# Designing a nanobody against endoribonuclease YbeY

The target is endoribonuclease YbeY from an unclassified Chloroflexota bacterium, possibly a single domain of it: MIAIQLNKKFENNLSISLLEEITQKIFSYLDIEPQSDLSILIDTDAVLKKLNKQYREINQPTDVLSFESDEINPETGFSTLGDIAISYPTAQKQALEANHPVENEVILLLIHAILHLSGYDHSTKEEKEEMWSEQQAVLDHIGIKINRIAGDEEFHD

The starting nanobody, numbered sequentially rather than by an antibody scheme, is: DVQLVESGGGLVQPGGSLRLSCAYSGSTFGLNTMDWYRQAPGKERELVAGISRPLRFAADSTNYADSVKGRFTISRDSAKNTVYLQMNSLKPEDTAVYYCNAQVVRGSKEYDYWGQGTQVTVSS

Backbone model:
């Protein structure tokens, strides 16, 4: 089950219903159980900075955070995929720099976060290349053209 | 669906205290915000206090109506699936039916669920 929450200050700038539709397409393409729980928050840099500090002990803004879960939904018996937080202002800045709509940037960040929650990683060169290849495959499937690769900024090691 | 059951209402003297409880159950995925509302006879239902947690790892955020700030405290015990309203320094104007409300996100939509209410009467 998908839950998308958008800070009201951005409600005229981003279509939540489009994001729900796109997320369902990502699930279908990646063969993710349609009833898997996923919570998505799109909010300010301040909110993401606070989450990043509280959970990862890093007191800096970031574009996207993903939080794995081992929980099972007791009503459906399916796993919880996890939680995703996206900074709208940071996505907007990155979209401007990449010369594409902010919606496309948010979708790129969603794909990246969902791949992480699905067990992809970029700790090694081979893992990084596999994840980036799958990101591109998902983008191609949903018909969105992006020249930017997400993910390097979320894990700044 | 989310089910809400309020308890802890009753009759209390001015200056007294009560603690309301709202037990929640059912399909709680996307349940990020819980509020207490109250409705006095002949008046519209009004927000009293709210508690919000946008993600399961975030700290709770609280808000209060001006008329109750400093007297009422909202809190959550997630292990017991319960939200509390601690009401101190009660006044006759606090007399109302108190309702628990849950705001649940499903996909791109928000849904409100309501409890049956619990009566609070502040009278000498």
């Amino acid at each position: 089950m998908i839950a998308i929450q958008l800070n009201k200050k951005f409600e005229n700038n981003l279509s939540i219903s489009l994001l729900e539709e796109i997320t369902q397409k990502i699930f279908s393409y990646l063969d993710i159980e349609p009833q898997s729980d996923l919570s998505i928050l799109i909010d300010t840099d301040a909110v993401l900075k606070k989450l990043n500090k509280q959970y990862r002990e890093i007191n800096q803004p970031t574009d996207v955070l993903s939080f794995e879960s081992d929980e099972i939904n007791p009503e459906t018996g399916f796993s919880t995929l996890g939680d995703i937080a996206i900074s709208y202002p940071t996505a907007q800045k990155q979209a401007l720099e990449a010369n594409h709509p902010v919606e496309n940037e948010v979708i790129l960040l969603l794909i990246h976060a969902i791949l992480h929650l699905s067990g992809y990683d970029h700790s090694t060169k081979e893992e990084k290349e596999e994840m980036w290849s799958e990101q591109q495959a998902v983008l191609d499937h949903i018909g969105i053209k992006i020249n930017r690769i997400a993910g390097d900024e979320e894990f700044h090691d | 669906d989310v089910q809400l059951v309020e308890s802890g209402g009753g009759l209390v003297q001015p200056g007294g205290s009560l603690r309301l409880s709202c037990a929640y159950s059912g399909s709680t995925f996307g349940l990020n915000t819980m509020d207490w509302y109250r409705q006095a006879p002949g008046k519209e239902r009004e927000l009293v206090a709210g508690i919000s947690r946008p993600l399961r790892f975030a700290a709770d955020s609280t808000n209060y109506a001006d008329s109750v700030k400093g007297r009422f405290t909202i809190s959550r015990d997630s292990a017991k699936n319960t939200v509390y309203l601690q009401m101190n320094s009660l006044k006759p104007e606090d007399t109302a039916v108190y309702y628990c409300n849950a705001q649940v996100v499903r996909g791109s939509k928000e849904y409100d669920y309501w409890g049956q209410g619990t009566q609070v009467t502040v009278s000498s």

All structures and effects on binding described here are a computer model's plausible guesses, and none has been measured.

## The binder's three loops

What happens with G107L, which puts a branched, oily side chain into the binder's CDR3? The starting design has no reliable placement on the target, so Gly107 has no known partners. The new design ranks worse, and its placement is just as uncertain. With no contacts to explain the result, the replacement is dropped.

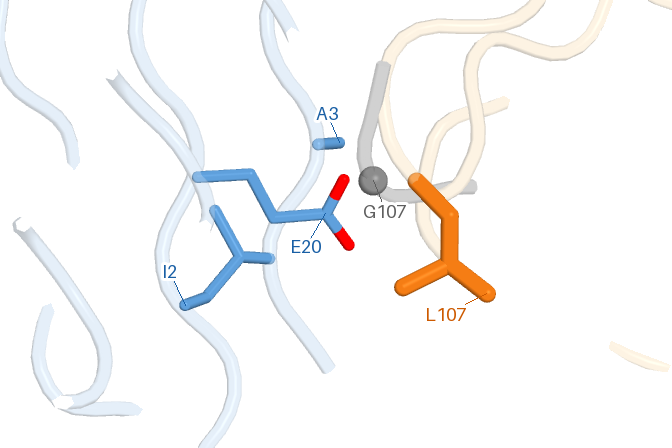
G107L is shown near the target's Ile2, Ala3 and Glu20, with the old side chain in gray, the new one in orange and target residues in blue. In every panel, a dashed line is a polar contact in that particular model; a bond that most other predictions lack is treated as absent in the text.

How does G30W fare in CDR1? It trades the binder's Gly30, also without known partners, for the largest aromatic side chain. This is a predicted loss against the starting design. The model still cannot settle on a binding position, so the cause is unclear.

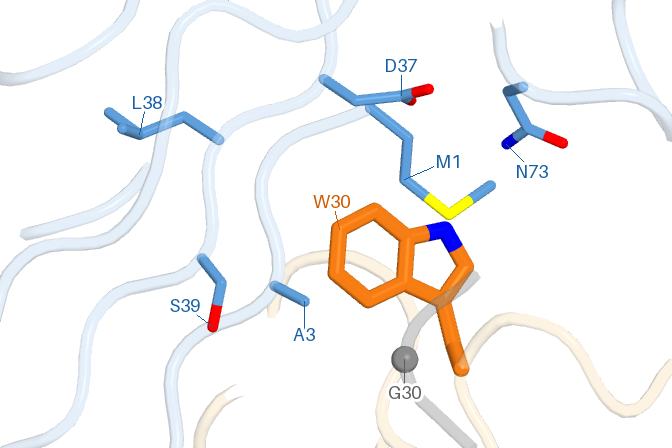
G30W is shown with the target's Met1, Ala3, Asp37 and Ser39.

What about a pair of modest changes, A58V in CDR2 and G107S in CDR3? Neither original residue has contacts that can be trusted. The pair comes out behind in the prediction, again without a dependable complex. Neither replacement can be singled out, and the starting sequence stays.

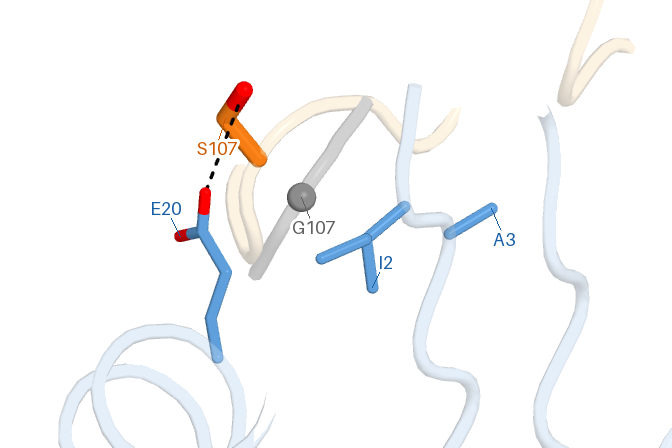
G107S is shown alongside the target's Ile2, Ala3 and Glu20.

## The early part of CDR1

What does S27N do? It exchanges the binder's Ser27, whose partners are likewise unknown, for a slightly longer polar residue. The predicted gain is large, and this becomes the best design so far.

The nanobody now takes a definite position, with its Asn27 hydrogen bonding to the target's Asn73 and resting against Glu75, both in a loop. An amide can both donate and accept hydrogen bonds, and asparagine may reach a partner that serine cannot. The rest of the interface also comes into focus, so this one bond may not be the whole explanation.

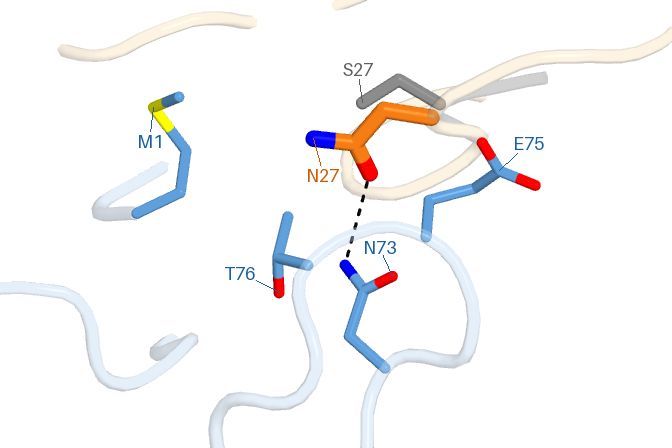
S27N is shown with the target's Asn73, Glu75 and Thr76.

How do G26S and G30P, on either side of the binder's Asn27, affect this arrangement? Gly26 only grazes the target's Glu75, and Gly30 only grazes its Ala3. The design ranks far worse and no longer has a reliable placement. Glycine allows backbone shapes that other residues resist, and proline is especially restrictive, so CDR1 may lose a shape it needs. The two effects cannot be separated, and both glycines stay.

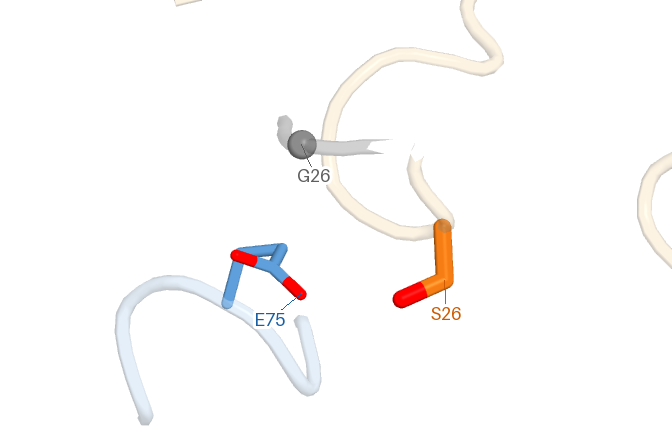
G26S is shown near the target's Glu75, with the variant laid onto the earlier design's pose.

## Side chains facing the target's strands and helices

What follows from F57I in CDR2? The binder's Phe57 lies against the target's Tyr55, Phe67 and Asp83, and its backbone hydrogen bonds to Tyr55. Isoleucine comes out ahead in the prediction and is carried forward with S27N.

Ile57 keeps the backbone bond and the contacts with both aromatic residues, but no longer touches Asp83. A more compact hydrophobic group may sit more comfortably here, though the contacts alone do not show why.

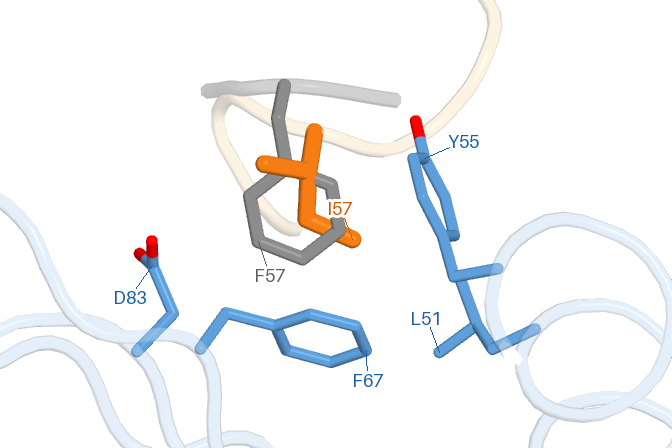
F57I is shown among the target's Leu51, Tyr55, Phe67 and Asp83.

What is the effect of F29R in CDR1? The binder's Phe29 spreads over neighboring target strands, touching Met1, Ala3, Asp37, Leu38 and Ser39. The result is a large predicted loss, and the model can no longer place the nanobody with confidence. Arginine could in principle pair with Asp37, but a flexible, charged chain is probably a poor substitute for a flat ring on this partly hydrophobic surface.

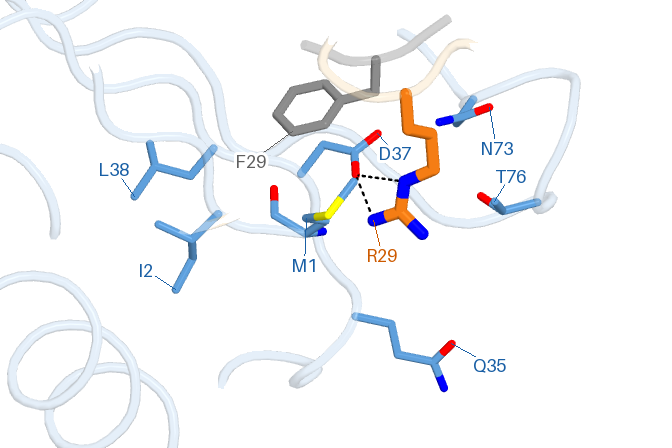
F29R is shown with the target's Met1, Ile2, Asp37 and Leu38.

How does CDR3 respond to V105P? The binder's Val105 sits against Ala3 and Gln5 on the target's first strand. The design ranks about the same, so valine is retained.

Proline touches the same residues, presumably because it offers a similar small nonpolar surface. Elsewhere, the binder's Leu55 gains contact with the target's Phe67, while the binder's Asn32 loses its hydrogen bond to the target's Gln5 and its Pro54 leaves the target's Leu41. These shifts may roughly cancel.

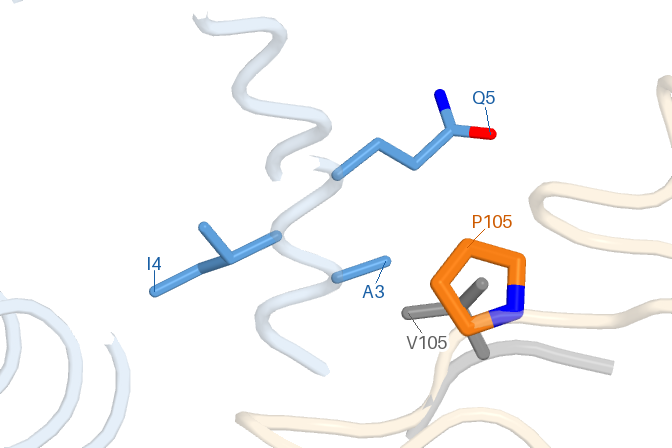
V105P is shown beside the target's Ala3, Ile4 and Gln5.

What comes of L55H in CDR2? The binder's Leu55 nestles against the target's strand residues Ser39, Leu41 and Asp83. Histidine falls far behind in the prediction, leaving no trustworthy complex. Although serine and aspartate could accept a hydrogen bond, leucine's shape and its nonpolar contact with the target's Leu41 seem to matter more than anything a polar ring offers.

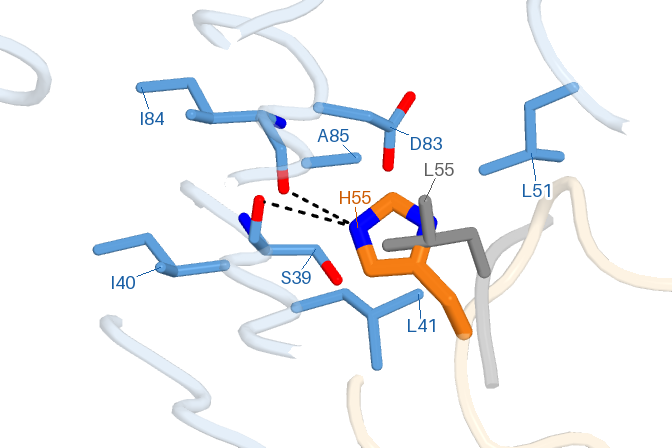
L55H is shown with the target's Ser39, Leu41, Asp83 and Ala85.

What do A58L in CDR2 and Q103R in CDR3 do together? The binder's Ala58 just brushes Leu51 and Tyr55 on a target helix, while its Gln103 has no consistent contact with the target. This design ranks better, and both replacements join the best design so far.

The binder's Leu58 now rests firmly on the target's Leu51, which its Ile57 also reaches, and its Asn32 settles against the target's Gln5. Arg103 finds no lasting partner. Fuller hydrophobic coverage of the helix is a plausible reason for the gain, but the pairing leaves each replacement's share unknown.

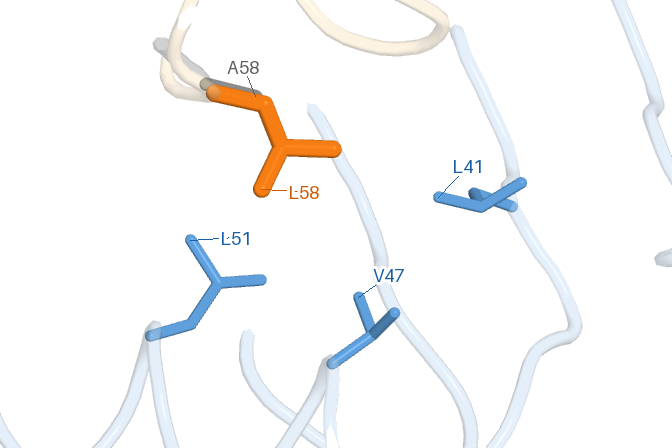
A58L is shown near the target's Leu41, Val47 and Leu51.

## CDR1 and its neighbor CDR2

How does F29I compare, with one hydrophobic side chain standing in for another? In the best design so far, the binder's Phe29 covers the target's Met1, Ile2, Ala3, Asp37 and Leu38. The design ranks far worse. Ile29 reaches only Met1 and Asp37, which suggests that being hydrophobic is not enough and that the ring's breadth matters.

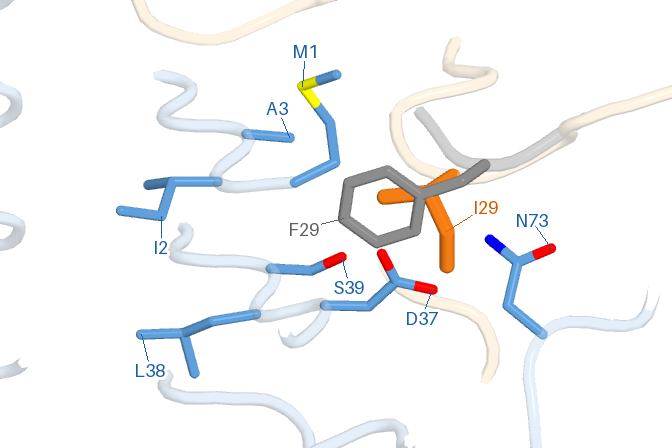
F29I is shown with the target's Met1, Ile2, Ala3, Asp37 and Leu38.

What if CDR1 takes both N27R and F29N? The binder's Asn27 bonds to the target's Asn73 and touches Glu75, while its Phe29 covers the strand patch just described. The predicted loss is large.

Arg27 moves to the target's Met1 and Thr76 and forms a salt bridge with Asp37. Asn29 touches Asp37 and hydrogen bonds to Ser39 and the backbone of Met1. These new polar links apparently cannot make up for the lost ring and loop contacts, perhaps because they must compete with water. Either replacement could contribute.

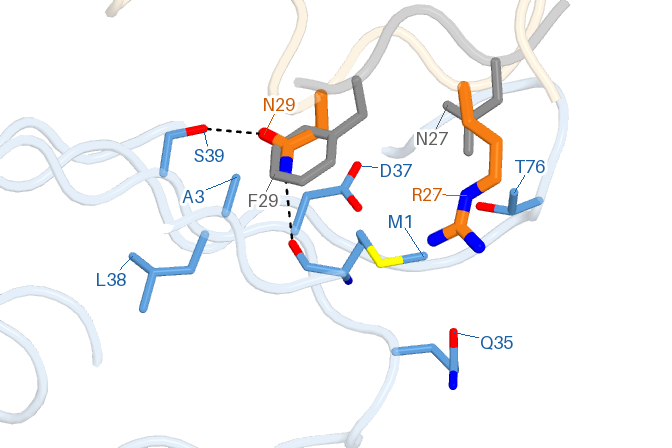
F29N and N27R are shown with the target's Met1, Asp37, Ser39 and Thr76.

What happens when N32G and L58V trim a side chain in each loop? The binder's Asn32 lies against the target's Gln5 and hydrogen bonds to it, and its Leu58 contacts the target's Leu51. The pair comes out behind in the prediction.

Gly32 keeps no regular contact, and Val58 only skims the target's Leu51 and Tyr55, as alanine did. Both positions probably need their reach, although this design cannot show which matters more.

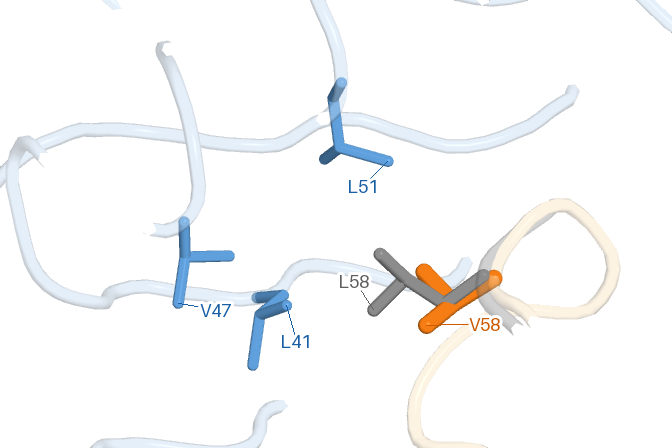
L58V is shown near the target's Leu41, Val47 and Leu51.

## The target's strand edge and acidic residues

How do R106K and G107D play out in CDR3? The binder's Arg106 leans on the target's Met1, while its Gly107 makes backbone-to-backbone hydrogen bonds with the target's Ile2 and Ile4. The design drops far behind in the prediction.

Lys106 still touches Met1, but Asp107 loses those backbone bonds and brings a negative charge close to the target's Glu20. The binder's Val105 also parts from the target's Ala3, and its Ser108 from the target's Ile16. Repulsion may contribute, yet uncharged leucine and serine at 107 also appeared in designs that ranked worse. A shared explanation could be that strand pairing here leaves little room for a side chain, although a role for R106K cannot be excluded.

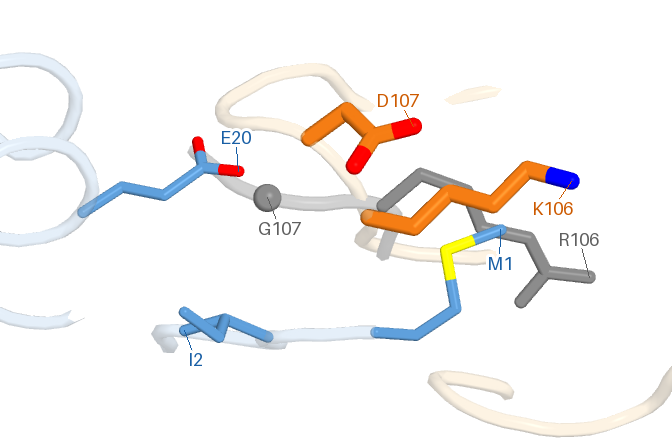
G107D and R106K are shown with the target's Met1, Ile2 and Glu20.

What does I57R do in CDR2? The binder's Ile57 now contacts the target's Leu51, Tyr55, Phe67 and Asp83, with its backbone bonded to Tyr55. Arginine brings a predicted loss.

It keeps the backbone bond and the aromatic contacts and forms a salt bridge with Asp83, but gives up Leu51. The binder's Pro54 also loses its backbone hydrogen bond to the target's Gln5, and its Leu55 slips off the target's Ser39. The charge pair seems not to repay the disturbance to the loop's fit.

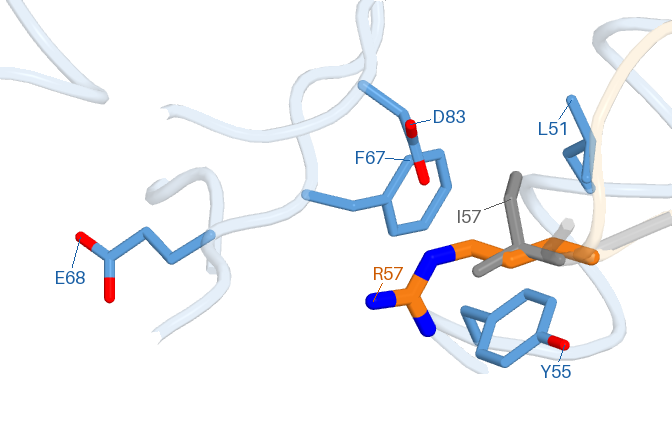
I57R is shown among the target's Leu51, Tyr55, Phe67 and Asp83.

How do G26S and N27Q fare together in CDR1? The binder's Gly26 lightly touches the target's Glu75, while its Asn27 rests on Glu75 and bonds to Asn73. This design ranks worse.

Ser26 has no stable contact, and Gln27 keeps Glu75 but loses the hydrogen bond. Elsewhere, the binder's Arg103 comes near the target's similarly charged Lys8, and its Pro54 loses the backbone bond to the target's Gln5. Glutamine's extra carbon may misplace the amide, but G26S also featured in an earlier loss and could be responsible too.

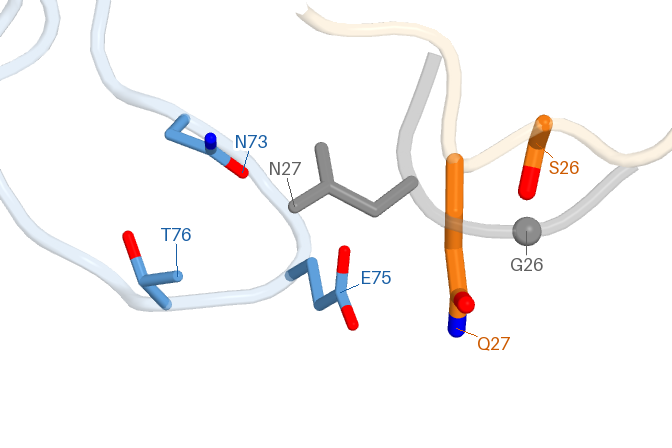
N27Q and G26S are shown with the target's Asn73, Glu75 and Thr76.

## The whole interface

The best design overall carries S27N, F57I, A58L and Q103R, ranks far better than the start and has a confidently predicted interface: DVQLVESGGGLVQPGGSLRLSCAYSGNTFGLNTMDWYRQAPGKERELVAGISRPLRILADSTNYADSVKGRFTISRDSAKNTVYLQMNSLKPEDTAVYYCNARVVRGSKEYDYWGQGTQVTVSS

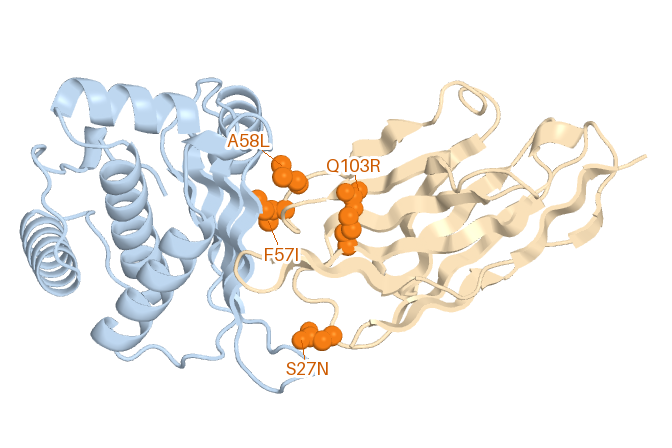
The final complex is shown with the target in pale blue, the binder in pale orange and the side chains that differ from the start as orange spheres.

In CDR1, the predictions favor a short amide at binder position 27 for the target's Asn73, and a broad aromatic ring at 29 over the strands around the target's Ala3 and Leu38. With less certainty, they favor keeping the binder's glycines at 26 and 30, and its Asn32 facing the target's Gln5.

In CDR2, they favor aliphatic side chains with enough reach: leucine at 55 against the target's Leu41, isoleucine at 57 against its Tyr55 and Phe67, and probably leucine at 58 against its Leu51. The binder's Arg56 supplies a modelled salt bridge to the target's Asp83, though it was never varied.

In CDR3, they favor glycine at 107 for backbone pairing with the target's first strand, and accept valine or proline at 105. The binder's Ser108, also untested, hydrogen bonds to the target's Glu20.

The predictions argue against placing a negative charge near that Glu20, shrinking the binder's Phe29, or giving up well-fitted hydrophobic contacts for new hydrogen bonds and salt bridges.